# Shaping a minibinder against a bacterial thioredoxin

The target is a bacterial thiol-disulfide isomerase, or thioredoxin. Its site consists mostly of helices and loops, which a 70-residue minibinder meets with its second and third helices. All structures and binding effects here are computed estimates, not measurements.

Target sequence: MIKHWLIAASAAMFCAAPASARLPKVGEVAPDFTFTLMDGSKVSRDDLKGQVVLLNFWATWCVPCRAELPLIDRYYDIQKKHGFRAFAVTTEDSLPLYRMKPLFAAMAIPAVKRSKGPYSEVSAVPMNYVIDRAGRIRYATAGAFDLDTLNKIIVPLLQEPAPAG

Starting binder: QSEYDGLSDSQKDQYDNYRRLRAFHEKLLRINYAADGLAEALGESEEVAFDLFVNIFIAVKKLFEKKEAQ

Predicted complex (target, then binder):
């Protein structure tokens, strides 16, 4: 009789805050995300299985972000035929969207209008995540890419086979 | 040239991509660094610095696309 009351009380105590407050780490399965792109289309983590994905978080005021964004854009344009995808997610403290339209029109990579998922907790820019073809995080580092680092991370992942089925 | 000829087709593609990316990135870095310095020296807002970056990106990208399309 008394034990049944304790079980009910214990169940109520497991309504703790969600674990999504923590940023994803290398080796983990990439947490789910949904991007709404500028054209209104949606892309989720599951839609990208089988591809190598770079998630770039940047701000319009961020000098190192502006330095790496054209490199990432050109890298995508060249490597997309090998299954490389990239998404540029602009932080909320950036300039208004209408100011970025000429940039977005010139970029080969899709600009993300709205994002959902744990990546909104990014506190430093630029922040880059690389997700392999199986959906695991292989790179999660604050700081701008240079070309050598970008190649060293991406090229081997492009050479890995996509998961079966 | 002789080292290049000994590469596989996949290795040649990656080497060619690296060279093109390096040329593109180095040009943009030099021009963007100069543009950021100019905006700072003139006391221009974040908005002007961003607009300069966008205009430089568009111009350099068009020049590279034109050279590749030869």
């Amino acid at each position: 009789m008394i034990k049944h009351w304790l079980i009910a009380a214990s169940a109520a105590m497991f309504c703790a805050a969600p674990a999504s407050a923590r940023l994803p780490k290398v080796g983990e399965v990439a947490p789910d995300f949904t991007f709404t792109l500028m054209d209104g289309s949606k892309v989720s983590r599951d839609d990208l299985k089988g591809q190598v994905v770079l998630l770039n978080f940047w701000a319009t005021w961020c000098v190192p972000c502006r330095a790496e964004l054209p490199l990432i854009d050109r890298y995508y344009d060249i490597q997309k035929k090998h299954g490389f995808r990239a998404f540029a997610v602009t932080t909320e403290d950036s300039l208004p969207l209408y100011r970025m339209k000429p940039l977005f029109a010139a970029m080969a990579i899709p600009a993300v209008k709205r994002s959902k998922g744990p990546y909104s907790e990014v506190s430093a820019v630029p922040m880059n995540y690389v997700i392999d073809r199986a959906g695991r995080i292989r790179y999660a580092t604050a700081g701008a890419f240079d070309l050598d680092t970008l190649n060293k991370i991406i090229v081997p992942l492009l050479q890995e086979p996509a998961p079966a089925g | 040239q002789s080292e290049y000829d000994g590469l596989s087709d996949s290795q040649k593609d990656q080497y060619d991509n690296y060279r093109r990316l390096r040329a593109f990135h180095e040009k943009l870095l030099r021009i963007n660094y100069a543009a950021d310095g100019l905006a700072e020296a003139l006391g221009e807002s974040e908005e002007v610095a961003f607009d300069l970056f966008v205009n430089i990106f568009i111009a350099v990208k068009k020049l590279f696309e034109k050279k590749e399309a030869q």

Each candidate is made from, and compared with, the parent sequence, meaning the best design up to that point. Edits always refer to the binder.

## The target's loops and central helix

Problem: Binder E46 hydrogen-bonds to target T60 and touches W61 and L95, while binder E47 lies against target L95 and R99. Is binding gained or reduced with E46M and E47S?

Solution: Reduced, in the prediction, so the parent sequence stands. M46 keeps only target W61, and S47 hydrogen-bonds to target R99. Losing the target's T60 and L95 at these positions may outweigh the new bonds, though neither edit can be blamed alone.

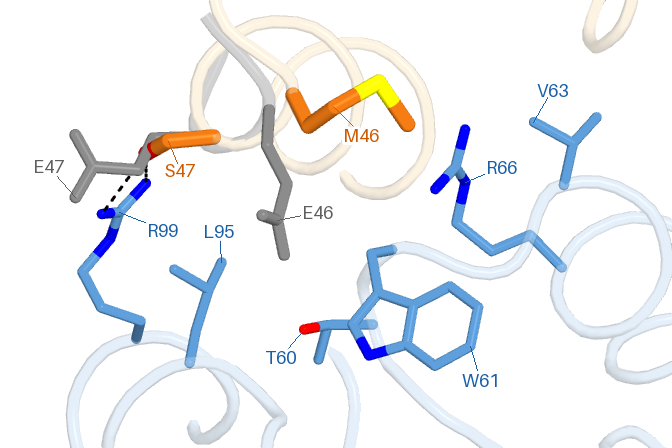
E46M and E47S near target T60, W61, L95 and R99, with old side chains gray, new ones orange and target residues blue. In every panel, a dashed line is a polar contact in that particular model; the text counts only contacts that most of the models share.

Problem: Binder L21 nestles among target R74, Y75, I78 and L147, and binder F57 spans target P70, D73, L103, A106 and M107. Would you keep the candidate with L21F and F57N or drop it?

Solution: Drop it; predicted binding suffers. F21 reaches only target I78, and N57 only target P70. The ring may fit poorly in leucine's space, and a small polar asparagine probably cannot cover a broad, largely nonpolar patch.

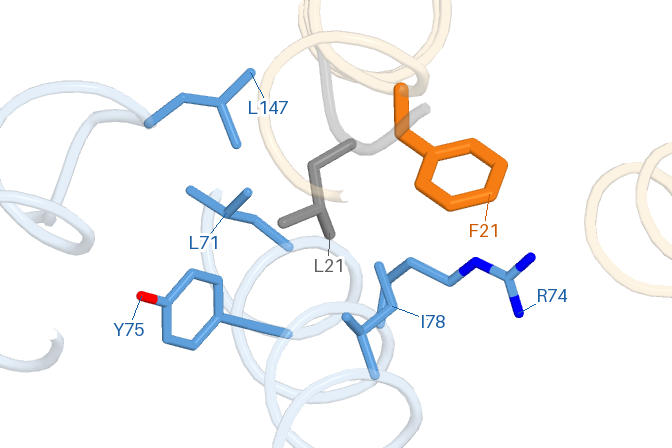
L21F beside target R74, Y75, I78 and L147.

Problem: Binder E47, on helix 3, rests against target L95 and R99. What does E47W do to the strength of the complex?

Solution: It weakens the modelled complex and is set aside. W47 keeps both neighbors and adds target P96, so the contacts do not explain the loss.

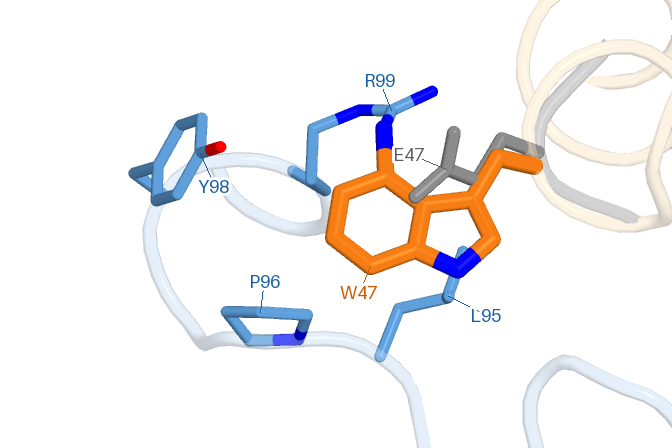
E47W with target L95, P96, Y98 and R99.

Problem: Binder F24 covers target P70 and R74, while binder F50 sits among target W58, T60, L95, M100 and L103. Is binding gained or reduced with F24V and F50R?

Solution: Predicted binding is reduced, and neither edit is kept. V24 has no lasting contact, and R50 lies by target T60, W61 and L95, close to the positive R66. Charge repulsion and lost nonpolar contact may both contribute.

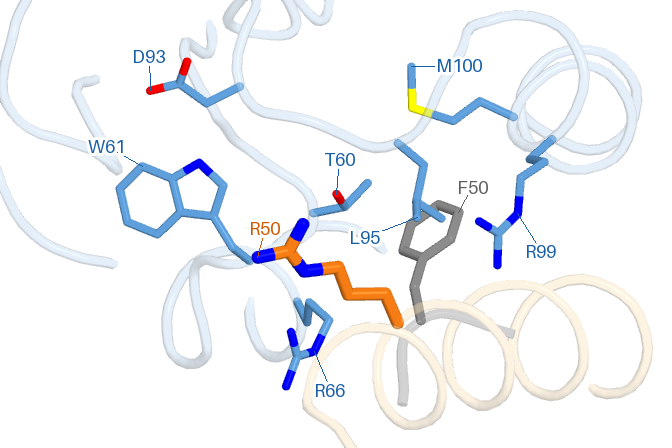
F50R among target T60, W61, R66 and L95.

## Around target H82, and across to L95

Problem: Binder S10, early in helix 2, has no stable partner on the target. Would you keep the S10V candidate or drop it?

Solution: Keep it; predicted binding improves, and S10V enters the parent sequence. V10 touches target H82, V155, L158 and Q159 and forms a backbone hydrogen bond with Q79. Nearby binder residues S8, Q11 and Q14 also gain contacts. Valine's methyl groups probably settle this end of the helix onto a nonpolar patch.

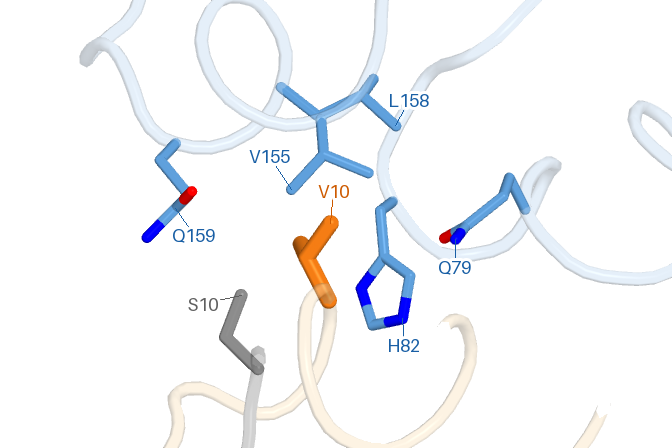
S10V near target Q79, H82, V155, L158 and Q159, with the old binder laid onto the new pose.

Problem: Binder D9 grazes target H82, and binder Y18 touches target L147 and hydrogen-bonds to D148. What do D9Q and Y18S do to the strength of the complex?

Solution: Nothing notable is predicted, so the parent sequence stays. Q9 leans on target H82, S18 only skims target L147 and N151, and binder R22 picks up target L147. The gains may offset the loss of the tyrosine.

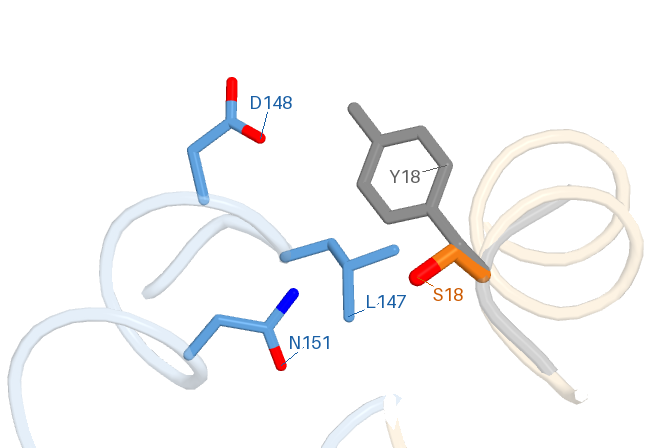
Y18S beside target L147, D148 and N151.

Problem: Binder F50 contacts target W58, T60, L95, M100 and L103, and binder E65 forms a salt bridge with target R74. Is binding gained or reduced with F50V and E65A?

Solution: Neither; computed binding is about the same, and the edits are not carried forward. V50 retains target T60 and L95, while A65 loses the bridge. A smaller nonpolar residue appears adequate at position 50, at least in this pairing.

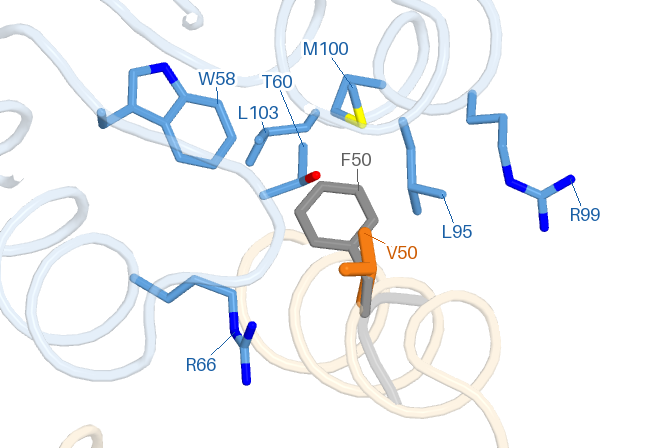
F50V among target W58, T60, L95, M100 and L103.

Problem: Binder D13 makes a salt bridge with target K81 and a hydrogen bond to H82, while binder E47 touches target L95 and R99. Would you keep the candidate with D13L and E47I or drop it?

Solution: Drop it; predicted binding suffers badly. I47 keeps the same neighbors, but L13 trades its polar bonds for contact with target I78, and binder V10 loses target V155, L158 and Q159. The aspartate may help seat this end of helix 2, although E47I could share the blame.

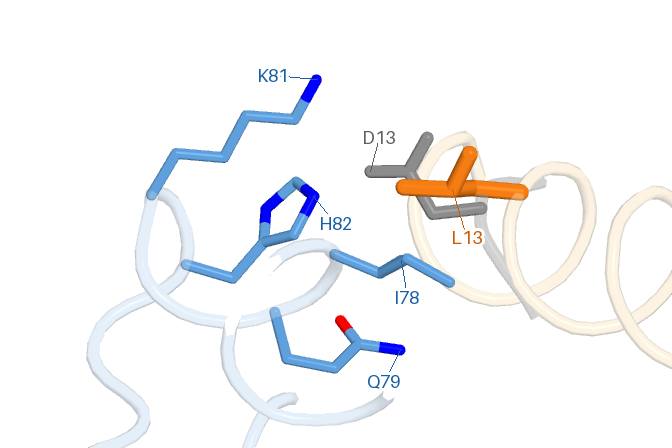
D13L near target I78, K81 and H82.

Problem: Binder E47 lies along target L95 and R99, and binder D51 pairs with that arginine's charge. What do E47A and D51E do to the strength of the complex?

Solution: Its expected strength hardly moves, and the parent sequence is unchanged. A47 touches the same residues and E51 preserves the salt bridge, which probably explains the tie.

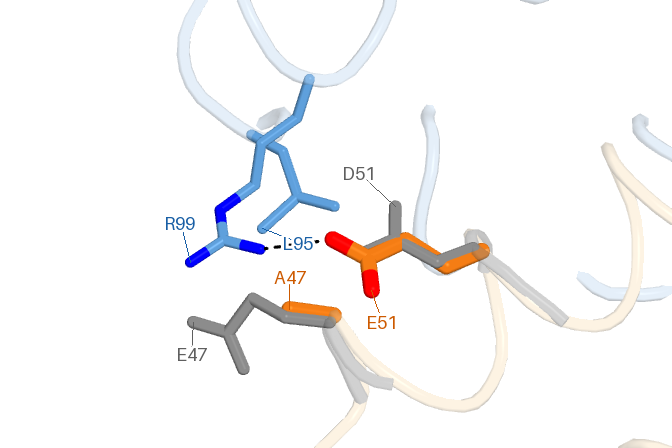
E47A and D51E beside target L95 and R99.

Problem: Binder V10 meets target Q79, H82, V155, L158 and Q159, and binder D51 bridges to target R99. Is binding gained or reduced with V10T and D51E?

Solution: Reduced, as modelled, so both edits are left behind. E51 keeps its bridge, but T10 has no persistent contact. Since D51E is tolerated alongside E47A, V10T is the likelier cause. Threonine has valine's shape but swaps a methyl for a hydroxyl, which is costly to bury.

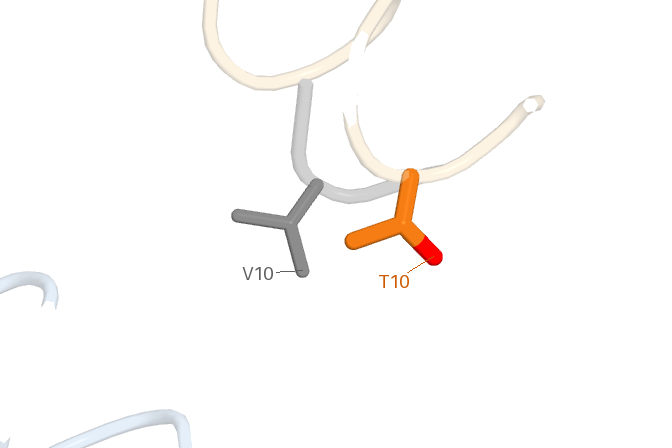
V10T, with the old binder laid onto the new pose.

## The R66 to R74 stretch of the target and its flanks

Problem: Binder F24 lies over target P70 and R74, and binder L28, a helical turn away, touches the same proline. Would you keep the candidate with F24Q and L28F or drop it?

Solution: Keep it; computed binding improves, and both edits join the parent sequence. Q24 only brushes target R74, while F28 covers target A67 as well as P70. The wider reach of the ring plausibly drives the gain, though the edits are not separated here.

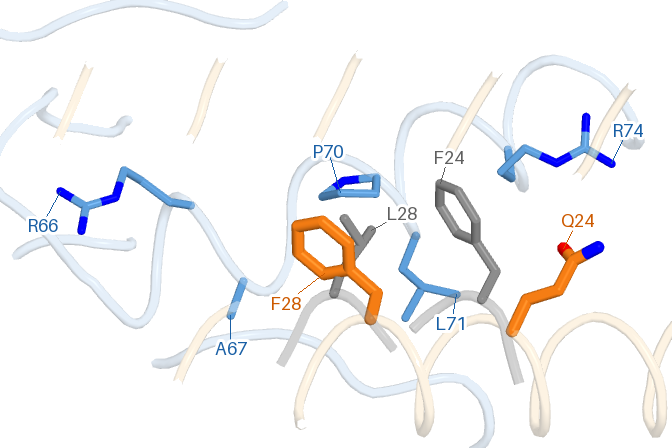
L28F and F24Q near target A67, P70 and R74.

Problem: Binder F53, on helix 3, presses against target R66 and L103. What does F53D do to the strength of the complex?

Solution: It greatly weakens the predicted complex and is discarded. D53 forms a salt bridge with target R66 but loses L103, and the distant binder V10 loses target V155 and L158. A new charge pair apparently cannot replace the ring's nonpolar contact.

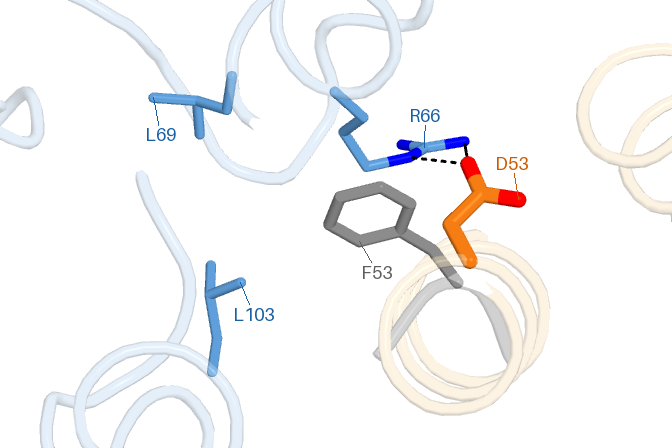
F53D with target R66, L69 and L103.

Problem: Binder F28 rests on target A67 and P70. Is binding gained or reduced with F28G?

Solution: Predicted binding is sharply reduced, so F28 stays. G28 makes no lasting contact. Removing the side chain probably leaves this nonpolar surface uncovered, and glycine may also loosen the helix.

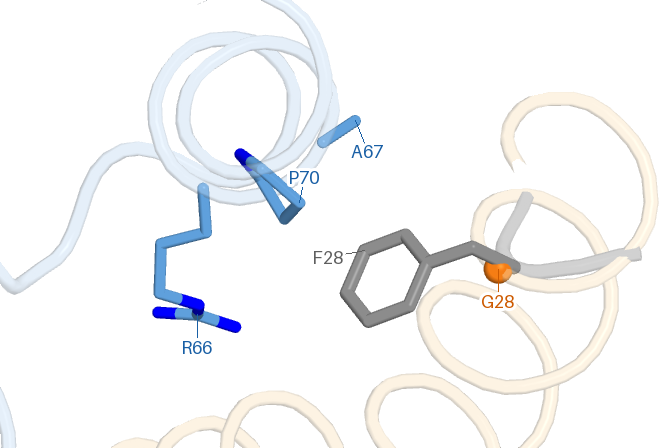
F28G beside target R66, A67 and P70.

Problem: Binder Q11 touches target Q159 at the edge of the site. Would you keep the Q11E candidate or drop it?

Solution: Either way; expected binding hardly shifts, and the parent sequence retains Q11. E11 makes the same contact, probably because the two side chains are so alike in shape.

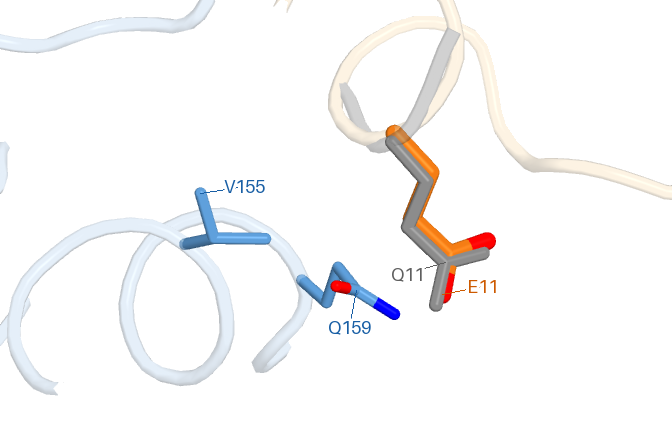
Q11E near target V155 and Q159.

Problem: Binder Q24 just grazes target R74, and binder A49 has no regular target partner. What do Q24F and A49K do to the strength of the complex?

Solution: They strengthen it in the prediction, and both pass into the parent sequence. F24 again covers target P70 and R74, now beside binder F28, while K49 only skims target R66. The restored ring is the more plausible contributor, but neither edit is tested alone.

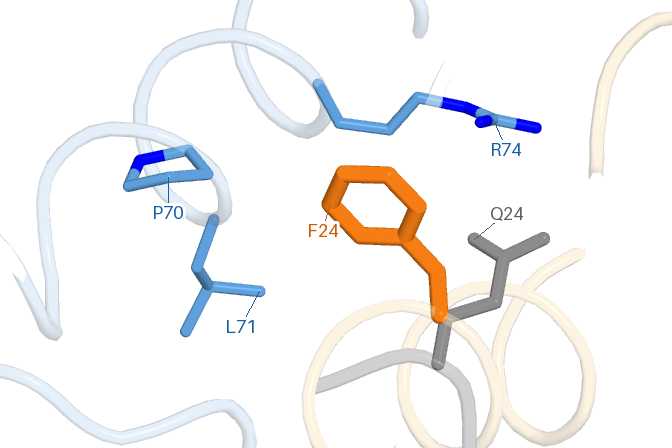
Q24F with target P70, L71 and R74.

Problem: Binder E46 touches target W61, and binder D51 forms a salt bridge with target R99. Is binding gained or reduced with E46L and D51W?

Solution: Neither; modelled binding is about level, and the parent sequence holds. L46 contacts target W61 and L95, while W51 finds no stable partner. The bridge may be dispensable, or the leucine may make up for it.

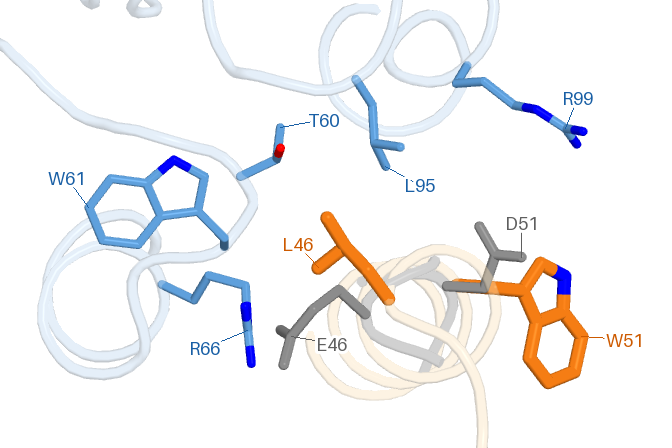
E46L and D51W near target W61, L95 and R99.

Problem: Binder Y18 touches target L147 and hydrogen-bonds to D148, and binder L29 sits against target A67. Would you keep the candidate with Y18F and L29E or drop it?

Solution: Drop it; predicted binding suffers. F18 contacts target Y75, I78, L147 and N151 but lacks the hydrogen bond, and E29 scarcely reaches target A67. The candidate with Y18S also loses that bond yet holds level, so putting a charge beside the target's nonpolar alanine is the more likely cost.

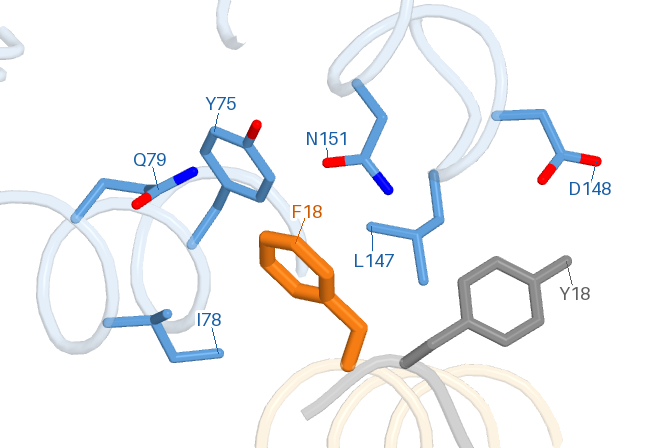
Y18F among target Y75, I78, L147, D148 and N151.

## The whole interface

The best design differs from the start by S10V, L28F and A49K. Its predicted binding is far better, and its interface is modelled with confidence.

Final binder: QSEYDGLSDVQKDQYDNYRRLRAFHEKFLRINYAADGLAEALGESEEVKFDLFVNIFIAVKKLFEKKEAQ

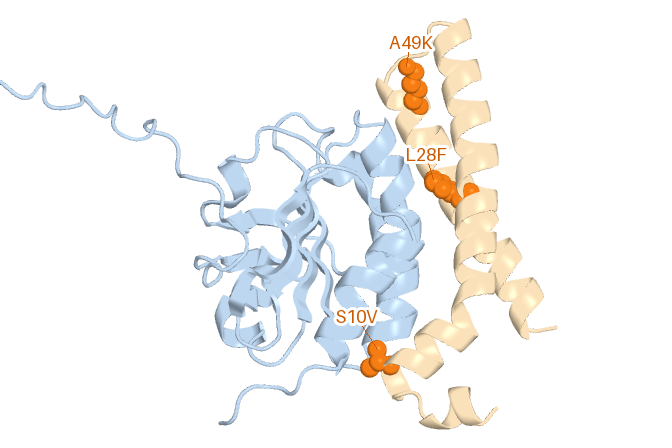
The final complex, with the target pale blue, the binder pale orange and side chains that differ from the start shown as orange spheres.

The predictions favor an aromatic center, with binder F24 and F28 over target A67, P70 and R74, and binder F53 against target R66 and L103. The evidence is clearest at positions 28 and 53, where single edits that remove the ring are very costly. Paired edits suggest also keeping binder L21, L29 and F57.

Near the start of helix 2, the predictions favor a small nonpolar side chain, valine, at binder position 10 against target V155 and L158, and probably an aspartate at 13 facing target K81 and H82. Binder positions 11 and 51 look more forgiving, and 50 accepts valine in the one pairing tried.

They disfavor a hydroxyl at binder position 10, glycine at 28, tryptophan at 47 and aspartate at 53, and probably charged residues at 29 and 50. On this target, an added contact or salt bridge does not by itself improve predicted binding, and covering the nonpolar patches with side chains that fit appears to matter more.